Interviewer: The target is an ArnR1-like winged helix-turn-helix domain-containing protein from an unclassified Methanosphaera.

Target sequence: MVMDITKSILRSLLVNQEVGTIISSKKFNKLQIWKEEVTPYLEKLQNMGYIDSYRKSMGIKFKILKPISLNTISNL

Starting nanobody, numbered sequentially: QVQLQESGGGVVGPGGSLRLACAFSGRVSLINLVAWFRQTPGEERDFVAAINYRTGSASYGDFVEGRFTITRDNAKNTVNLQMNFLKPEDTADYYCAAILLISPGTREGYWGQGTQVTVSS

This is the structural model for those sequences.
């Protein structure tokens, strides 16, 4: 289903990223084509303290604040 | 609804090439995004590549490192994954997936059944 596909992309992009890593779709063009699908999950991760400074209007840009695991994404 | 069928998997030596295809049938005009994932036993599916089916804009997983190219053929209702410079770690089941935009705010997602790629010395 759509949720399974979107979570699979999030796992690939976010799991095992070092704390302090900056993720920007402008540089890698990885999240822009998924923006509408991933936004609700990025908001949840920010509210739970995993990422900081989500910027919707300039594309996706955020810093990893806590380790994100497979279970972190699965439980969203 | 839409049906997805992968093809083009097989066995190849290191450094070799394969071309996977994902053929769509059904309500193909609703397809918005198409992606390839791969999976090894006991692992989660890992993102390989995606294409916006309407614009042709593409995105790739970090491990691809310029070796794979995703393309669409709207006339044939297919999406292809050209895989070059294959490595043993590329061995996996490869799945295509599609997200359909049914109406504003309503989406459906579909997976194919997979095609095996084996890269052996």

Designer: The complexes are modelled, so every structure and binding outcome here is a prediction rather than a measurement.

Interviewer: Can N52->S in CDR2 with G109->N in CDR3 be regarded as beneficial for engaging the target?

Designer: Yes, it is predicted to be beneficial, and becomes the baseline. S52 rests against target L31, where asparagine only grazed target I33. N109 supplies a side chain that glycine lacked, lying against target I5 and hydrogen-bonding to its backbone. The pose shifts, with binder L33 and A50 leaving target W34 for L31. Either mutation could be responsible.

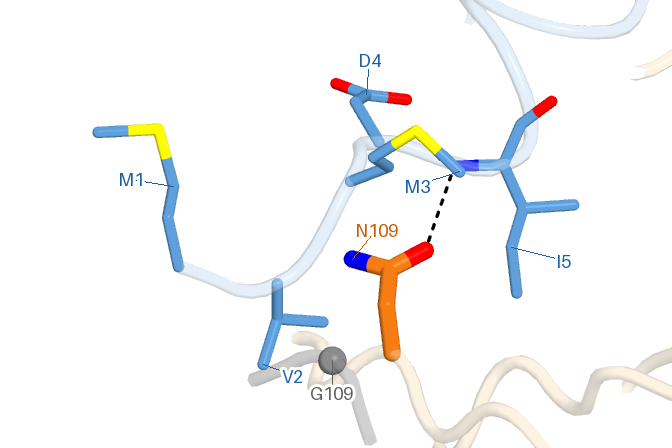
G109->N near target M1 to I5, with the old side chain gray, the new one orange and target residues blue. The close-ups each come from a single predicted structure, whose polar contacts are dashed; the text counts only contacts that most of the models share.

Interviewer: Rate S52->Y, S57->D and S59->D, all in CDR2, as positive, negative or null for affinity.

Designer: Negative, the prediction says. All three new side chains meet target I33, and D59 forms a salt bridge with target K30. But the pose shifts, and binder positions 33, 50, 52 and 59 all leave target L31. Losing that hydrophobic contact may outweigh the new charge pair.

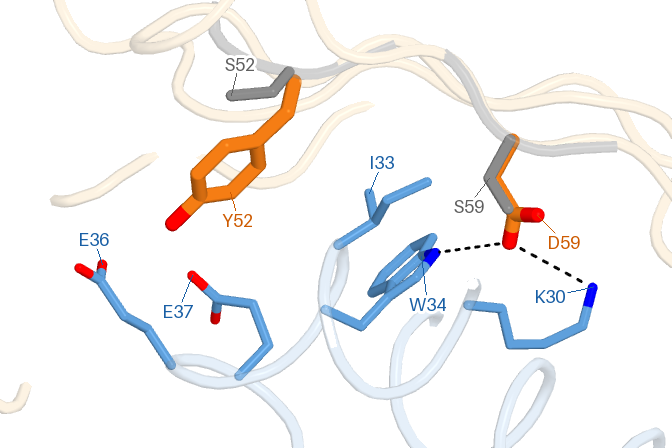
S59->D and S52->Y near target K30, I33 and W34, with the old binder laid onto the new pose.

Interviewer: Could L33->W in CDR1 with Y110->R in CDR3 give a tighter hold?

Designer: No, a looser hold is expected. Tryptophan keeps target I33 and reaches I5 and I9, but gives up the leucine's contact with L31. Binder A58 also loses its backbone hydrogen bond to target K30. Position 110 stays marginal with either residue.

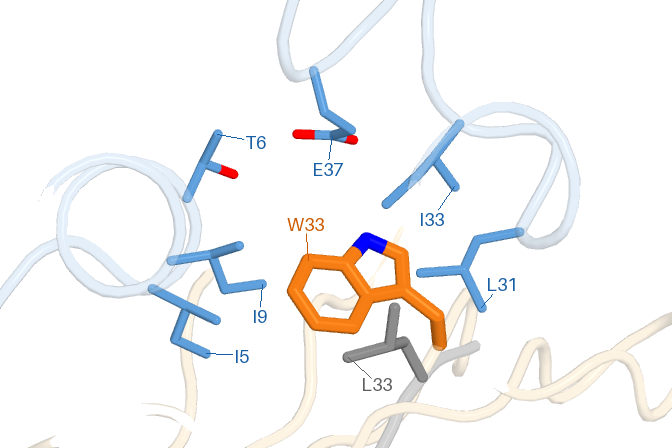
L33->W among target I5, I9, L31 and I33.

Interviewer: Tighter or looser binding after L33->Y and S59->E?

Designer: Much looser, as modelled. Both original residues touch target L31, and the variant finds no reliable pose. A larger ring and a charge may suit that nonpolar spot poorly, though there are no new contacts to check.

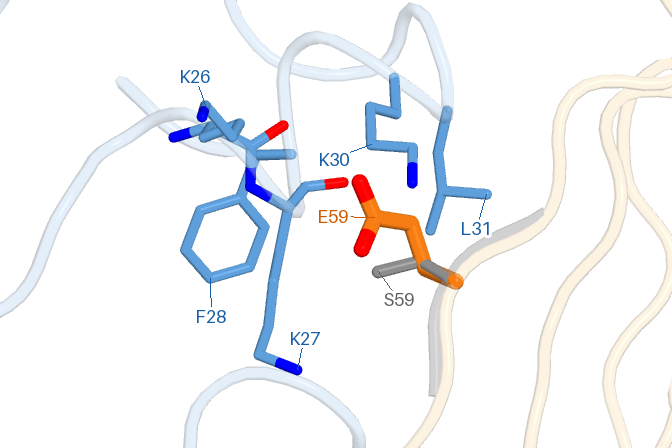
S59->E near target K27, K30 and L31, with the variant laid onto the earlier pose.

Interviewer: Assuming a variant with A50->P in CDR2 and A97->L in CDR3 were built, would it beat the baseline?

Designer: Probably not; it is predicted to fall far short. The alanines sit against target L31 and I5 respectively, and without them the placement is uncertain. Proline could distort the strand, or leucine could crowd the interface.

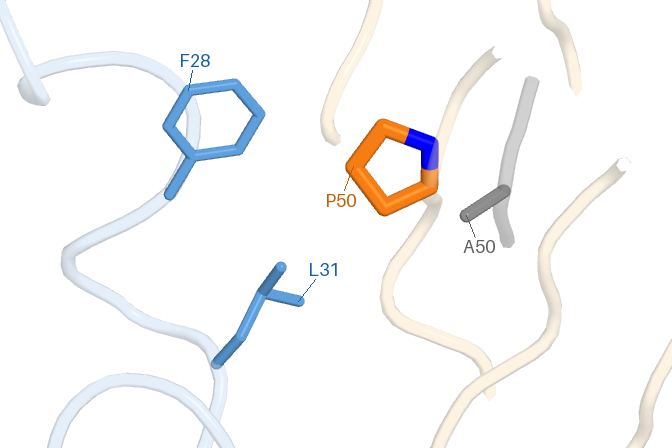
A50->P beside target F28 and L31.

Interviewer: Can A58->L in CDR2 with Y110->M be considered beneficial?

Designer: No, it is computed to be detrimental. A58's backbone bonded to target K30, whereas L58 only brushes target I33. M110 stays peripheral. Binder L33 and A50 slide from target L31 back to W34, and binder F47 loses its backbone bond to target S12.

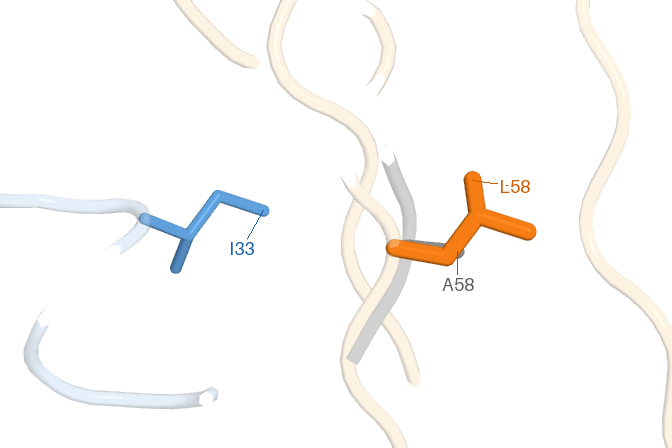
A58->L near target I33, with the old binder laid onto the new pose.

Interviewer: How would you rate S57->G with the CDR3 mutations G105->Y and N109->G?

Designer: Negative for predicted affinity. The glycines largely surrender contact with target K30 and I5, including N109's hydrogen bond, and Y105 finds no steady partner. Framework W111 also loses its bond to the backbone of target M3. I suspect a weakened grip on the target's N-terminus.

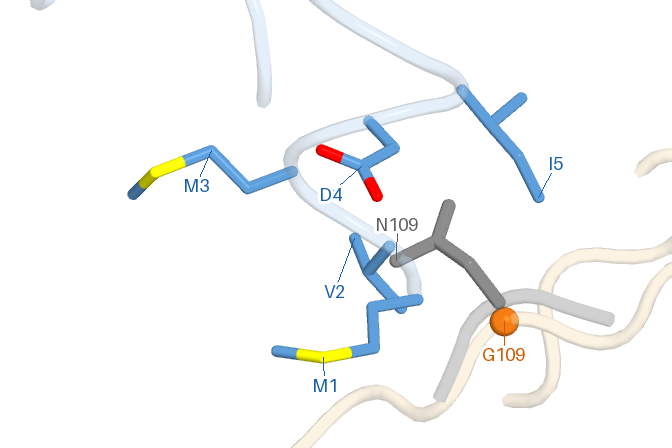
N109->G beside target M1 to I5.

Interviewer: Could R54->N and T55->V in CDR2, with R107->G in CDR3, tighten the hold?

Designer: No, the modelled hold is looser. V55 still touches target Q32, but N54 hardly does. Glycine removes R107's salt bridges to target E36 and E37, a plausible cost, since arginine can span both acids.

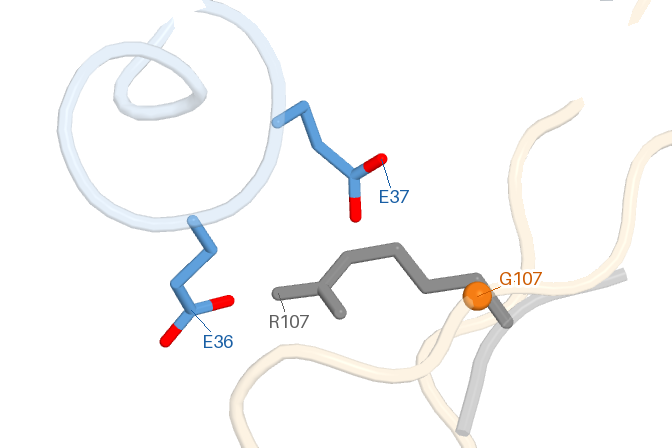
R107->G opposite target E36 and E37.

Interviewer: Tighter or looser with A50->I, R107->K and N109->M?

Designer: Far looser, by prediction. I50 still meets target L31, but binder S52 loses it. Lysine pairs with target E37 alone, and methionine touches target D4 and I5 without asparagine's hydrogen bond. Several small losses may add up.

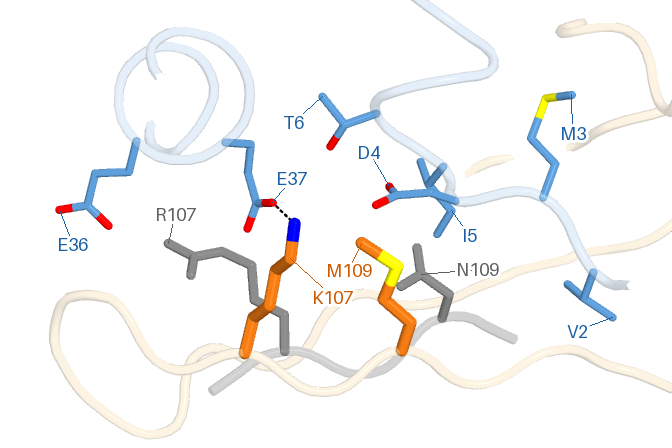
N109->M and R107->K with target D4, I5, E36 and E37.

Interviewer: If built, would a variant with L33->Y, A50->G and R107->F outdo the baseline?

Designer: Probably not; it is expected to fall well short, with no dependable pose. Two residues touching target L31 change at once, and phenylalanine cannot form salt bridges with target E36 and E37. Their separate effects are unknown.

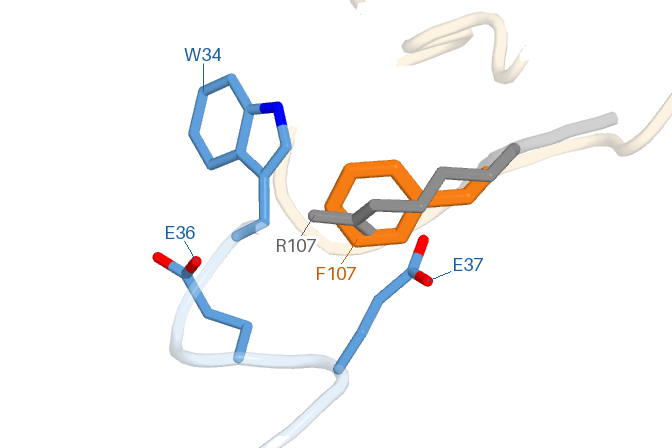
R107->F near target W34, E36 and E37.

Interviewer: Is S52->W with A98->Q in CDR3 beneficial for engagement?

Designer: No, it is predicted to be strongly detrimental. Tryptophan lies against target Q32 and I33 instead of L31, while position 98 remains marginal. Backbone bonds from binder A58 and Y60 to target K30 and K27 disappear, so the bulky ring may be prying CDR2 away.

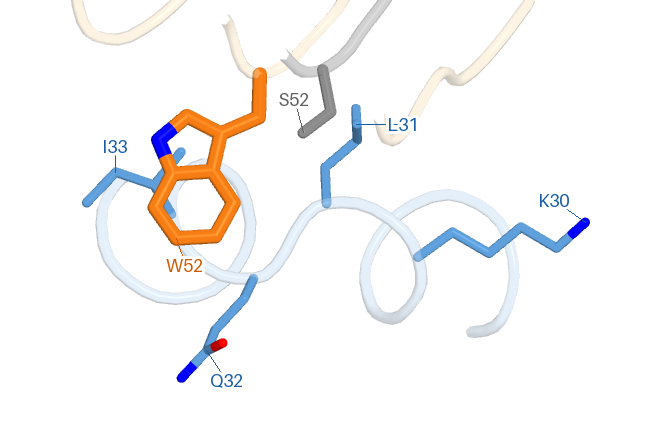
S52->W beside target K30, L31, Q32 and I33.

Interviewer: Rate S52->N and N109->G, together with L101->R in CDR3.

Designer: Negative, most likely, on the prediction. This undoes the first step, forfeiting S52's contact with target L31 and N109's bond to target I5. The pose shifts, and binder L33 regains target W34. R101, like the leucine, makes no lasting contact.

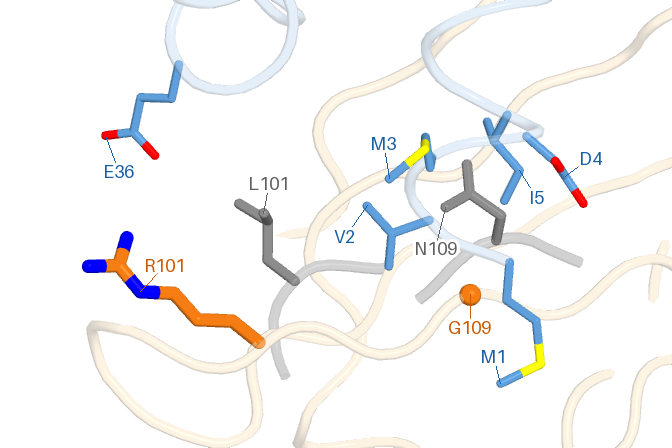
N109->G and L101->R with target M1 to I5 and E36.

Interviewer: Could Y53->W in CDR2 with L101->K give a tighter hold?

Designer: Yes, a tighter predicted hold, and this is the new baseline. Lysine forms a salt bridge with target E36 where leucine had no steady partner, and binder S59 gains a bond to the backbone of target K27. Position 53 makes no stable contact either way. The salt bridge is the likelier explanation, although arginine at 101 formed none in the previous step.

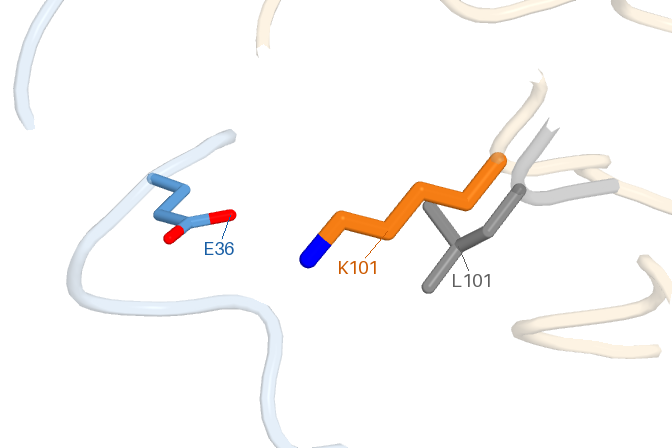
L101->K beside target E36.

Interviewer: Tighter or looser after N109->D and Y110->F?

Designer: Looser, in the model. Aspartate keeps the hydrogen bond to target I5 but puts a negative charge near target D4, which probably repels it. F110 remains peripheral. Framework E44 also loses its salt bridge with target R11.

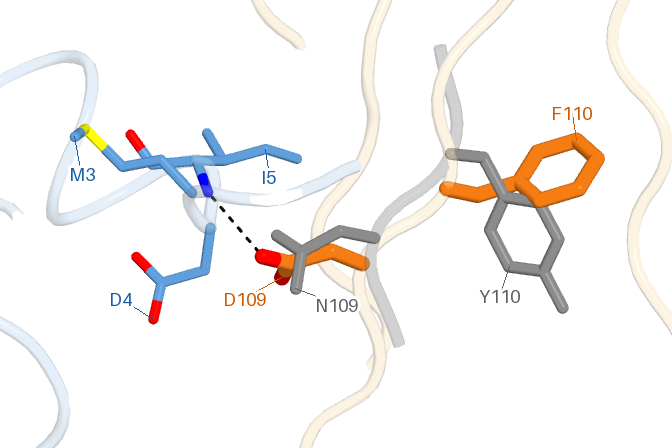
N109->D and Y110->F near target M3, D4 and I5.

Interviewer: Would a variant with A98->V and N109->T beat the baseline?

Designer: Probably not; it is computed to fall far behind. Threonine touches target I5 without hydrogen-bonding to it, and V98 only skims it, as alanine did. Binder S59 and W111 lose their bonds to target K27 and M3. These contacts don't fully explain so large a drop.

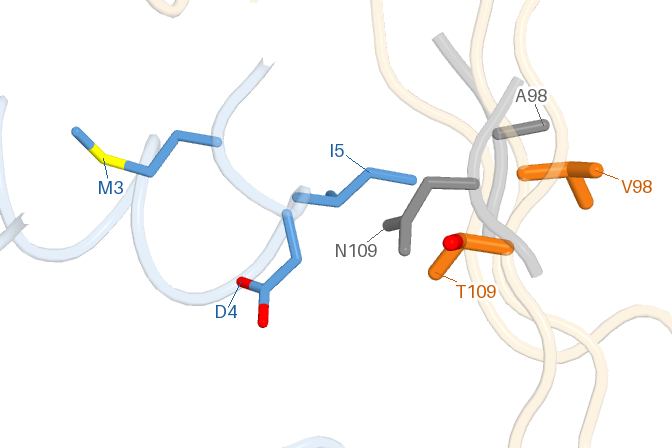
N109->T and A98->V near target M3, D4 and I5.

Interviewer: Can T55->K and S57->G, with I99->L in CDR3, be regarded as beneficial?

Designer: Yes, they are predicted to be, and all three join the baseline. K55 keeps the contact with target Q32, G57 mostly lets go of target K30, and position 99 moves from target I5 to E37. Framework D46 gains a hydrogen bond to target S12, and binder N109 reaches target D4. No single cause stands out, and S57->G also appeared in a step that fared worse.

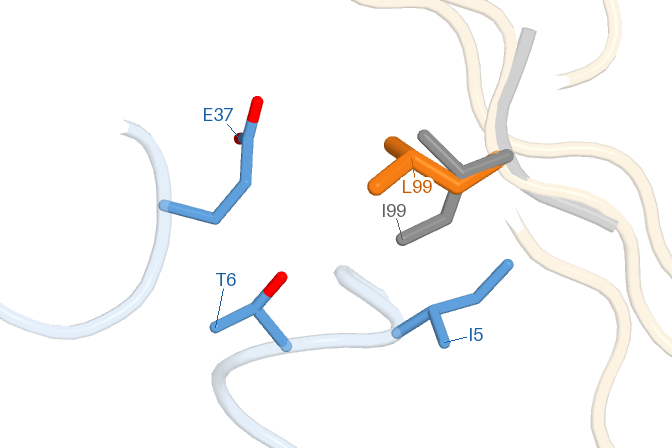
I99->L with target I5, T6 and E37.

Interviewer: Positive, negative or null for G57->I with K101->L?

Designer: Strongly negative for computed affinity. Isoleucine gains contact with target K30, but leucine loses the salt bridge to target E36, and binder S59 detaches from target K27. That fits a useful role for K101, though bulk at 57 could also hurt.

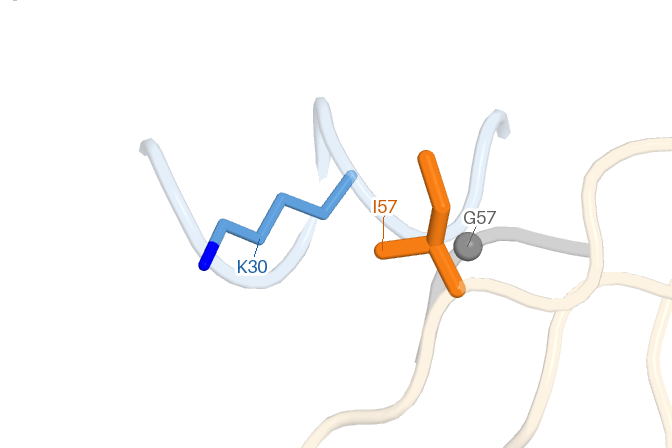
G57->I beside target K30.

Interviewer: Which design comes out best overall?

Designer: The one carrying N52->S, Y53->W, T55->K, S57->G, I99->L, L101->K and G109->N. It is predicted to bind far better than the start, with a confidently modelled interface.

Its sequence: QVQLQESGGGVVGPGGSLRLACAFSGRVSLINLVAWFRQTPGEERDFVAAISWRKGGASYGDFVEGRFTITRDNAKNTVNLQMNFLKPEDTADYYCAALLKISPGTRENYWGQGTQVTVSS

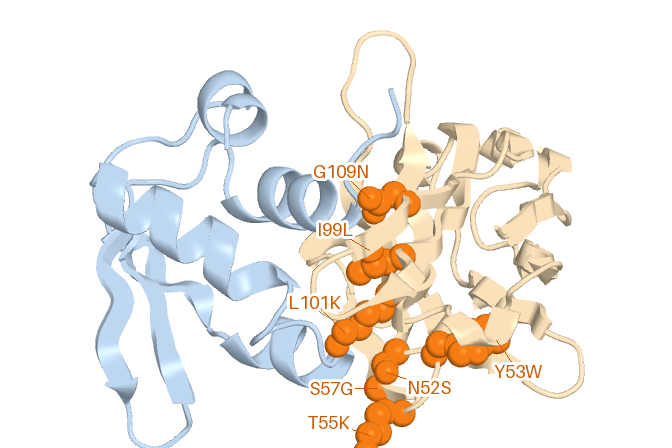
The whole final complex, with the target pale blue, the binder pale orange and changed side chains as orange spheres.

Interviewer: What does this target want from a binder?

Designer: The predictions favor a broad grip that includes the framework. Binder F37 and F47 cover hydrophobic target I9, D46 and F47 hydrogen-bond to target S12, E44 and R45 meet target R11, and D62 pairs with target K27. Those positions were never varied.

Around target L31, the predictions favor compact, uncharged side chains: binder L33, A50, S52 and S59. At the target's N-terminus, they favor binder A97 and W111 against I5, with neutral N109 bonding to its backbone. Opposite target E36 and E37, they favor the positive charges of binder K101 and R107.

Avoid aromatic rings at binder 33 and 52, replacing A50, an acid near target D4, and giving up the salt bridges to the two glutamates. Every variant that regained contact with target W34 also fared worse. Since the mutations always came in groups, these preferences remain inferences.